Student: The target is a DUF3846 domain-containing protein from Hyphomicrobiales, or possibly one domain of it: MMPGTMIFIDTDGHRDERTLKAAPKLEELQKMVGGYIQLVPLFSRVAHSSGMQKCVVLCNEDGKNLNMPLNREATRLWQLSAGKAPIQDVLVGPIVILFGDPSFMEAL

The starting binder is a nanobody: EVQLVESGGGQVETGGSLRLSCQASGSSLSLYSPAWFRQRPGKEREFVATIGRYTGSQTYGSSVKGRFTISRDNAKSTVYLQMNSLKPEDTAVYYCYAGSFTSESWGQGTQVTVSS

Backbone model:
Amino acid sequence: MMPGTMIFIDTDGHRDERTLKAAPKLEELQKMVGGYIQLVPLFSRVAHSSGMQKCVVLCNEDGKNLNMPLNREATRLWQLSAGKAPIQDVLVGPIVILFGDPSFMEAL
Amino acid sequence: EVQLVESGGGQVETGGSLRLSCQASGSSLSLYSPAWFRQRPGKEREFVATIGRYTGSQTYGSSVKGRFTISRDNAKSTVYLQMNSLKPEDTAVYYCYAGSFTSESWGQGTQVTVSS
Repeated sequence: MMPGTMIFIDTDGHRDERTLKAAPKLEELQKMVGGYIQLVPLFSRVAHSSGMQKCVVLCNEDGKNLNMPLNREATRLWQLSAGKAPIQDVLVGPIVILFGDPSFMEAL
Repeated sequence: EVQLVESGGGQVETGGSLRLSCQASGSSLSLYSPAWFRQRPGKEREFVATIGRYTGSQTYGSSVKGRFTISRDNAKSTVYLQMNSLKPEDTAVYYCYAGSFTSESWGQGTQVTVSS
């Protein structure tokens, strides 16, 4: 069993956190972000109740061209992950944060 | 793991053009979402451009939109940044980036210097 955590953050502030037994499929991730996925660069850590977690974060690869709304919470978390080297950019649309055991992360 | 090497940097006058190339090796570039970042003197690394892995959709930083164009050639495993109408504030080290689900790769950077 490959435990992992998936955190969904929508543009209206709604969050959903799930414990996953297996890595989600590409189709499921694409439905969650509303299109083709893109890795968010330099968003590799997130604070969690279980401590600082090494993660990957996915967004809609076309979100800005589709004029998706600003995701304030995702942007805030992105800047926190960047720490002393902030990115001059924002995230739009819903995003998905994934972290877990090395085997879960490699199955993605 | 993909390895990235940038080239095409150099000195150019204000209003000039340069084309940066980023050659990928070790893995197929088609598995990655490529991007360009830059670091201006005394500044933090900033986003310049990306091209979507699946759709080829192009996104640009506000300071370069309309002047820079990102493109890719998967057959040559190469990502390009065409830089037109260059300004002194574009002086920076330009970094190629490629990300997948589980990894990120960065090039060593290429210097672009725009003189007035």

With each chain numbered sequentially, not by an antibody scheme, what is the site like?

Tutor: It has a hydrophobic stretch, including target Pro41, Leu42 and Leu58, which meets the binder's CDR3 and framework. A polar loop, including target Glu61, Asp62 and Lys64, meets CDR2. All structures and effects on binding here are computed, not measured. Each step starts from the best design so far, the parent.

Student: The first step combines T50H, T59S and F101W. Binder Thr50 hydrogen-bonds to target Gln38, Thr59 rests against target Lys64, and Phe101 against target Ile37, Leu58 and Leu108. What happens?

Tutor: Predicted binding is much weaker, with no reliable pose. The two larger side chains may crowd the interface, but the three effects cannot be separated.

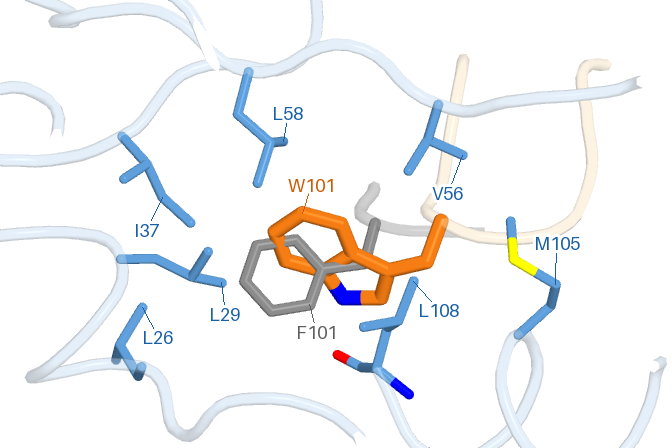
F101W near target Ile37, Leu58 and Leu108, with the old side chain gray, the new one orange and target residues blue. Throughout, dashed lines are the polar contacts of just the one model drawn; the text counts only contacts that most of the models share.

Student: What about Y54T? In CDR2, Tyr54 lies against target Tyr36, Ile37 and Glu61, and its backbone hydrogen-bonds to that glutamate.

Tutor: It is expected to hurt, so the parent stays. The binder's placement becomes uncertain, perhaps because this parent relies on the surface the ring covers.

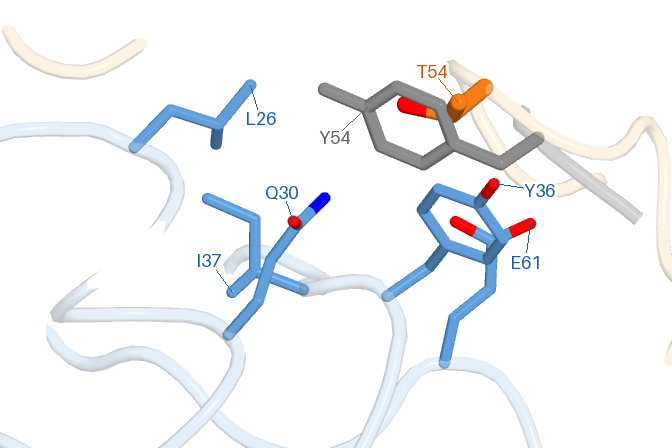
Y54T beside target Tyr36, Ile37 and Glu61.

Student: Suppose Y54T comes with S33Y and T55R. Ser33 in CDR1 grazes target Gln38, while binder Thr55 touches target Tyr36 and bonds through its backbone to target Glu61.

Tutor: The trio is predicted to boost binding and becomes the parent. Binder Tyr33 lies against target Gln38 and Leu39. Binder Thr54 and Arg55 both keep target Tyr36 and the backbone bonds, and the arginine adds a salt bridge to target Asp62. Target Glu61 gains backbone bonds from binder Gly56 and Ser57 while losing one from binder Arg53, and binder Phe101 leaves target Ile37. The added packing and charge pairing may together outweigh the lost ring.

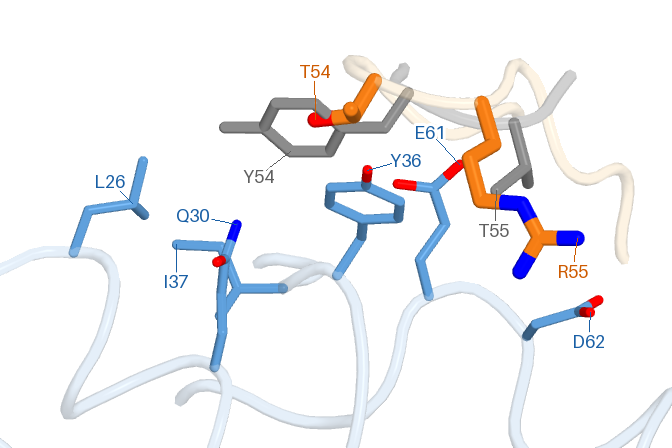
Y54T and T55R with target Tyr36, Glu61 and Asp62.

Student: Next come I51E, T54V and S100E. Binder Thr54 has those contacts, Ile51 skims target Gln38, and Ser100 in CDR3 skims target Leu39 and Val56.

Tutor: The calculation strongly disfavors this set and gives no dependable pose. Two new carboxylates may suit a partly acidic, partly hydrophobic site poorly, though no change is isolated.

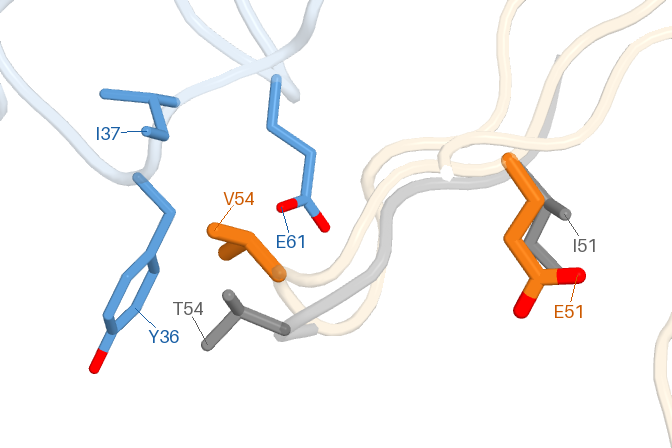
T54V and I51E overlaid on the parent's pose, with target Tyr36, Ile37 and Glu61.

Student: And G52D? Gly52 in CDR2 makes only marginal contact with target Gln38 and Glu61.

Tutor: That variant is expected to be a far weaker binder, and its position is unresolved. Aspartate probably brings bulk into a tight spot and negative charge near target Glu61.

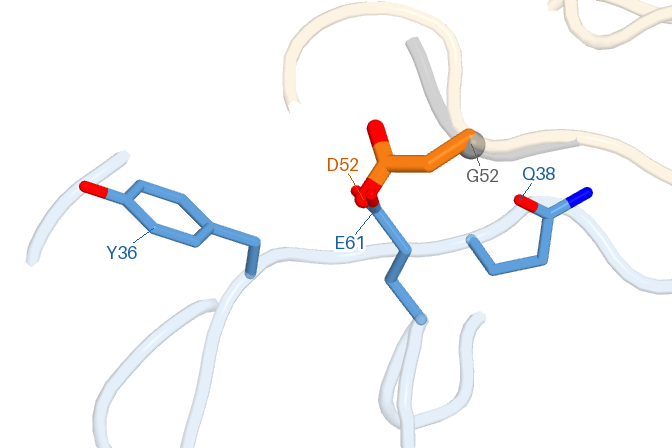
G52D overlaid on the parent's pose, with target Tyr36, Gln38 and Glu61.

Student: How does S100L fare, given that binder Ser100 just brushes target Leu39 and Val56?

Tutor: It is predicted to diminish binding sharply. No trustworthy pose emerges, so contacts do not explain why leucine fares badly beside hydrophobic neighbors.

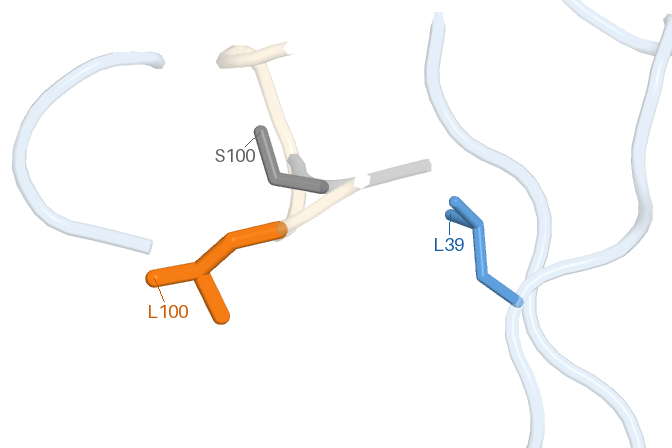
S100L next to target Leu39.

Student: Now Y33F, G99E and F101L. Binder Tyr33 meets target Gln38 and Leu39, Gly99 in CDR3 grazes that leucine, and Phe101 covers target Leu39, Leu58 and Leu108.

Tutor: Predicted binding is far weaker, without a clear docking arrangement. The lost hydroxyl, the new charge or the smaller hydrophobe could each contribute.

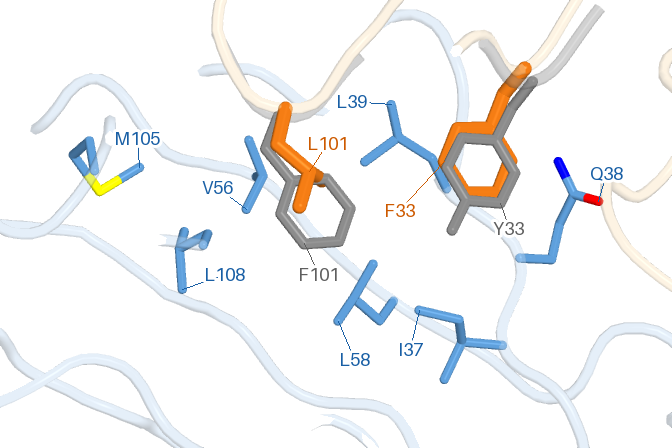
F101L and Y33F with target Gln38, Leu39, Leu58 and Leu108.

Student: What does G99R do alone, replacing that glycine at the edge of target Leu39?

Tutor: It is predicted to boost binding greatly and is carried forward. Binder Arg99 lies along target Leu39 and Val56 and hydrogen-bonds to the backbone of target Cys55. Elsewhere, binder Ala35 meets target Pro41, and binder Glu46 replaces Glu44 against target Pro86. Arginine likely fits because its aliphatic stem covers hydrophobic surface while its tip reaches a polar partner.

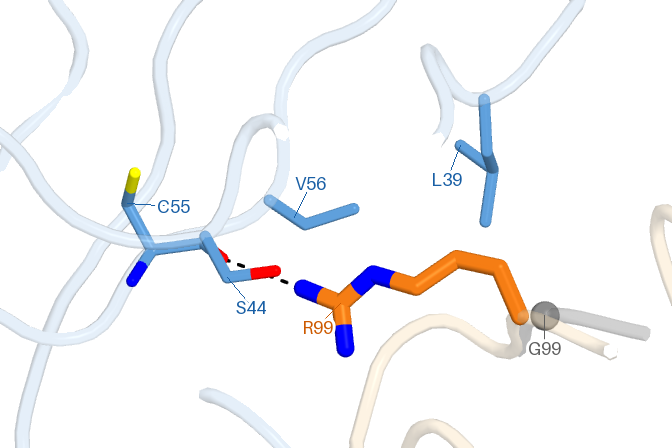
G99R among target Leu39, Ser44, Cys55 and Val56.

Student: Then T54V by itself? Binder Thr54 touches target Tyr36, with a backbone bond to target Glu61.

Tutor: This is expected to help, and it joins the parent. Valine keeps both contacts, and binder Arg99 gains a hydrogen bond to target Ser44. A methyl in place of the hydroxyl may suit the target's ring better. The earlier loss with T54V therefore probably reflects one or both glutamates, although the parent differs.

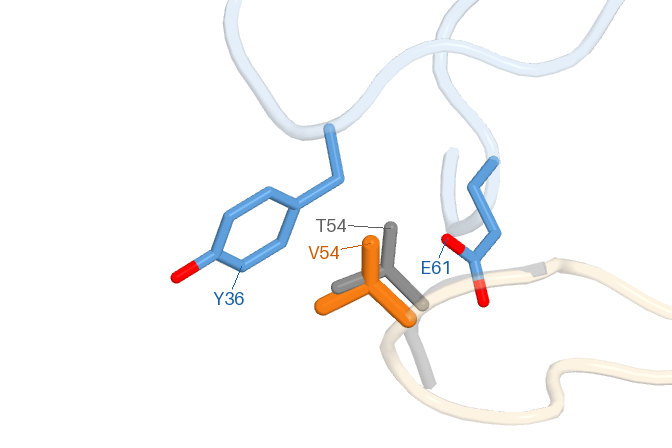
T54V beside target Tyr36 and Glu61.

Student: What about F101L alone? Binder Phe101 now sits against target Leu39, Val56, Leu58 and Leu108.

Tutor: It is expected to hurt badly, and the binder cannot be placed with confidence. Leucine is hydrophobic too, so the patch seems to need the ring's size and flat shape.

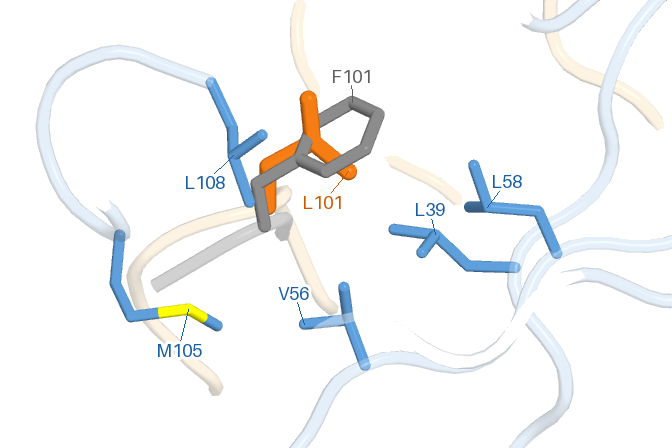
F101L among target Leu39, Val56, Leu58 and Leu108.

Student: Another step joins I51H, R99V and F101K. Binder Ile51 grazes target Gln38, Phe101 occupies that patch, and Arg99 contacts target Leu39, Ser44, Cys55 and Val56.

Tutor: The combination is heavily disfavored by the calculation, with no settled pose. Valine cannot make arginine's side-chain hydrogen bonds, and lysine brings charge to a greasy patch. Either might matter, as might the histidine.

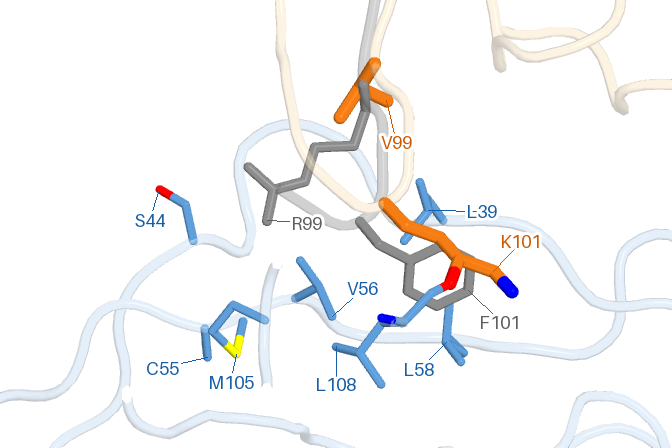
F101K and R99V with target Leu39, Ser44, Cys55, Val56 and Leu58.

Student: And T59S alone, where binder Thr59 leans on target Lys64?

Tutor: Predicted binding is stronger, making this the new parent. Binder Ser59 hydrogen-bonds to target Lys64 and Asp89, and binder Thr50 now touches target Pro41. Dropping the methyl may let the hydroxyl turn toward both charged partners.

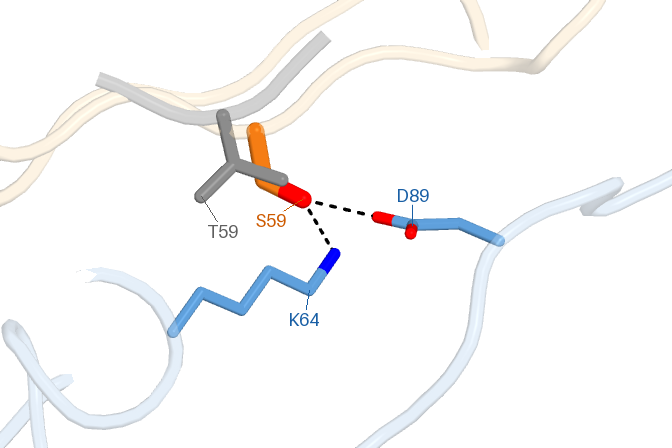
T59S with target Lys64 and Asp89.

Student: Consider G56N, Y97H and S100I. Binder Gly56 bonds through its backbone to target Glu61, and Ser100 skims target Leu39 and Val56. Tyr97 in CDR3 rests on target Pro41 and hydrogen-bonds to the backbone of target Leu42.

Tutor: This is expected to be a much weaker binder, and its contacts are uncertain. Histidine may fall short of tyrosine's bond, and isoleucine echoes S100L, but neither can be singled out.

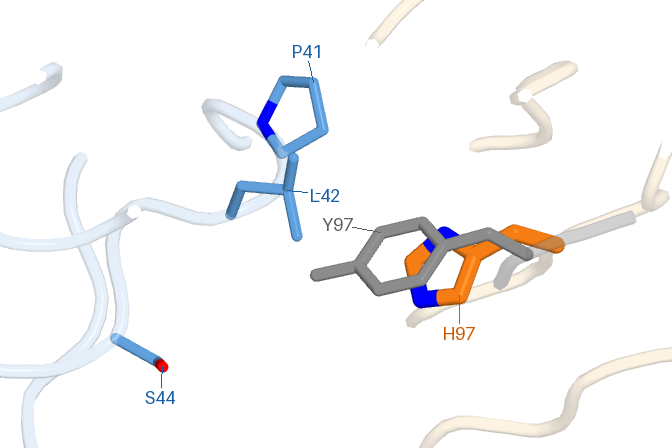
Y97H near target Pro41, Leu42 and Ser44.

Student: What if Y97H accompanies G52V and R55T instead? Binder Gly52 brushes target Gln38 and Glu61, while Arg55 lies against target Tyr36, Glu61 and Asp62 and keeps its backbone bond.

Tutor: Together they are predicted to diminish binding greatly, leaving no credible pose. Crowding at binder position 52 or losing positive charge beside the acidic loop could add to any cost of the histidine.

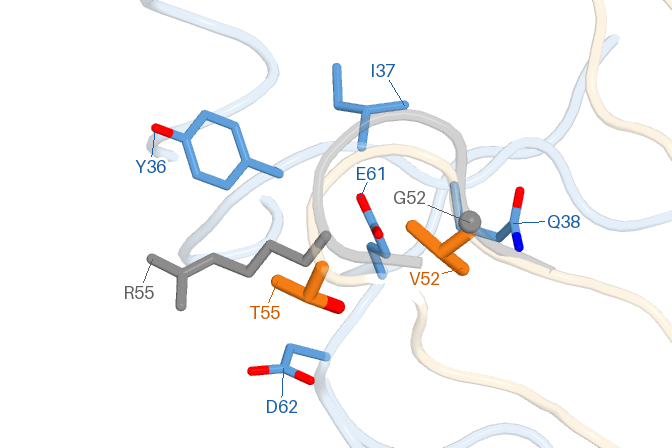
R55T and G52V overlaid on the parent's pose, with target Tyr36, Gln38, Glu61 and Asp62.

Student: How about S57Y? Binder Ser57 touches target Glu61, bonds to it through the backbone, and hydrogen-bonds to target Asp62.

Tutor: Predicted binding is weaker, so serine stays. Tyrosine keeps the contacts with target Glu61 and reaches target Asn65, but loses the bond to target Asp62. The extra packing apparently does not repay that loss.

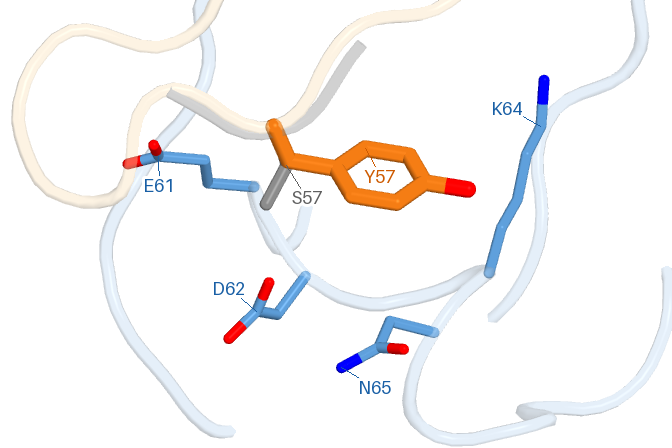
S57Y beside target Glu61, Asp62 and Asn65.

Student: And Y33R, replacing the binder ring that lies on target Gln38 and Leu39?

Tutor: The calculation strongly disfavors it, and no placement is convincing. A flexible, charged chain is probably a poor substitute for a flat ring against this strand.

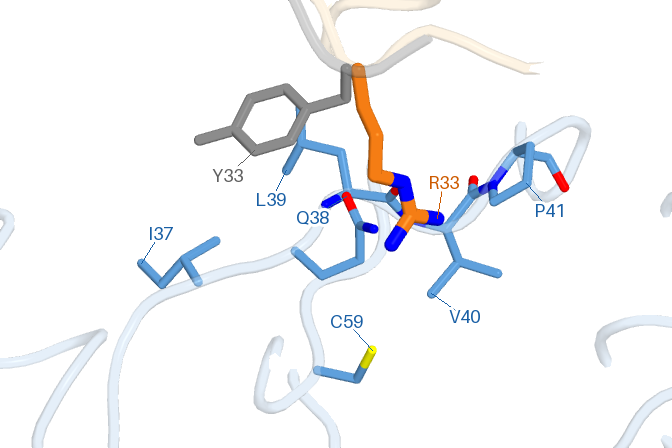
Y33R overlaid on the parent's pose, with target Gln38, Leu39 and Pro41.

Student: What of Y33A, I51S and R99W? Binder Tyr33 has those same partners, Ile51 skims target Gln38, and Arg99 spans target Leu39, Ser44, Cys55 and Val56.

Tutor: They are expected to hurt severely, with no reliable complex to inspect. Alanine gives up the ring, and tryptophan is unlikely to reproduce arginine's bonds, but each change's share is unknown.

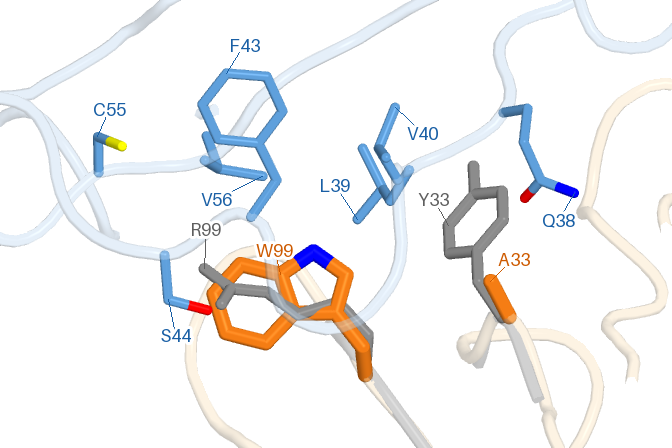
R99W and Y33A overlaid on the parent's pose, with target Gln38, Leu39, Ser44 and Val56.

Student: Which design comes out best overall?

Tutor: The one carrying S33Y, Y54V, T55R, T59S and G99R, whose predicted binding is far stronger than the starting design's: EVQLVESGGGQVETGGSLRLSCQASGSSLSLYYPAWFRQRPGKEREFVATIGRVRGSQSYGSSVKGRFTISRDNAKSTVYLQMNSLKPEDTAVYYCYARSFTSESWGQGTQVTVSS

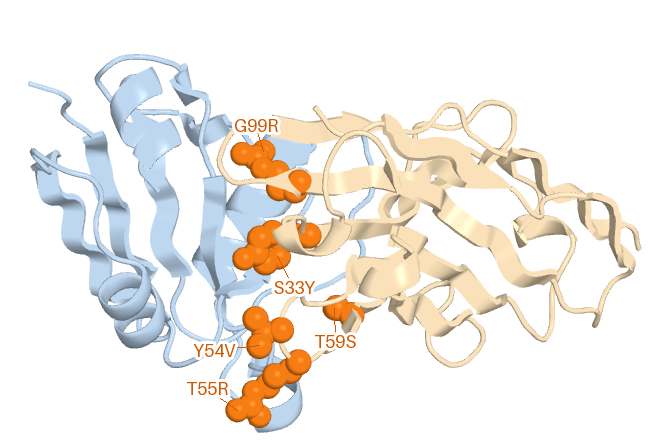
The whole final complex, with the target pale blue, the binder pale orange and side chains that differ from the start as orange spheres.

Student: So what does this target want from a binder?

Tutor: Around target Leu39, the predictions favor well-fitted packing: binder Tyr33 on the strand, Phe101 on the hydrophobic patch, and Arg99 combining a long stem with a hydrogen-bonding tip. Binder Phe37, Phe47 and Tyr97 surround target Pro41, though their individual importance is untested.

At the polar loop, they favor a CDR2 backbone that bonds to target Glu61 from binder positions 54 to 57. That goes with a compact hydrophobic Val54 and small hydroxyl side chains at 57 and 59. Binder Arg55 plausibly complements the acids, but its benefit is never isolated.

They disfavor leucine at binder position 101, arginine at 33 and tyrosine at 57. They also disfavor every variant that enlarges binder Gly52 or Ser100, so a light contact should not be taken as room for a bigger side chain.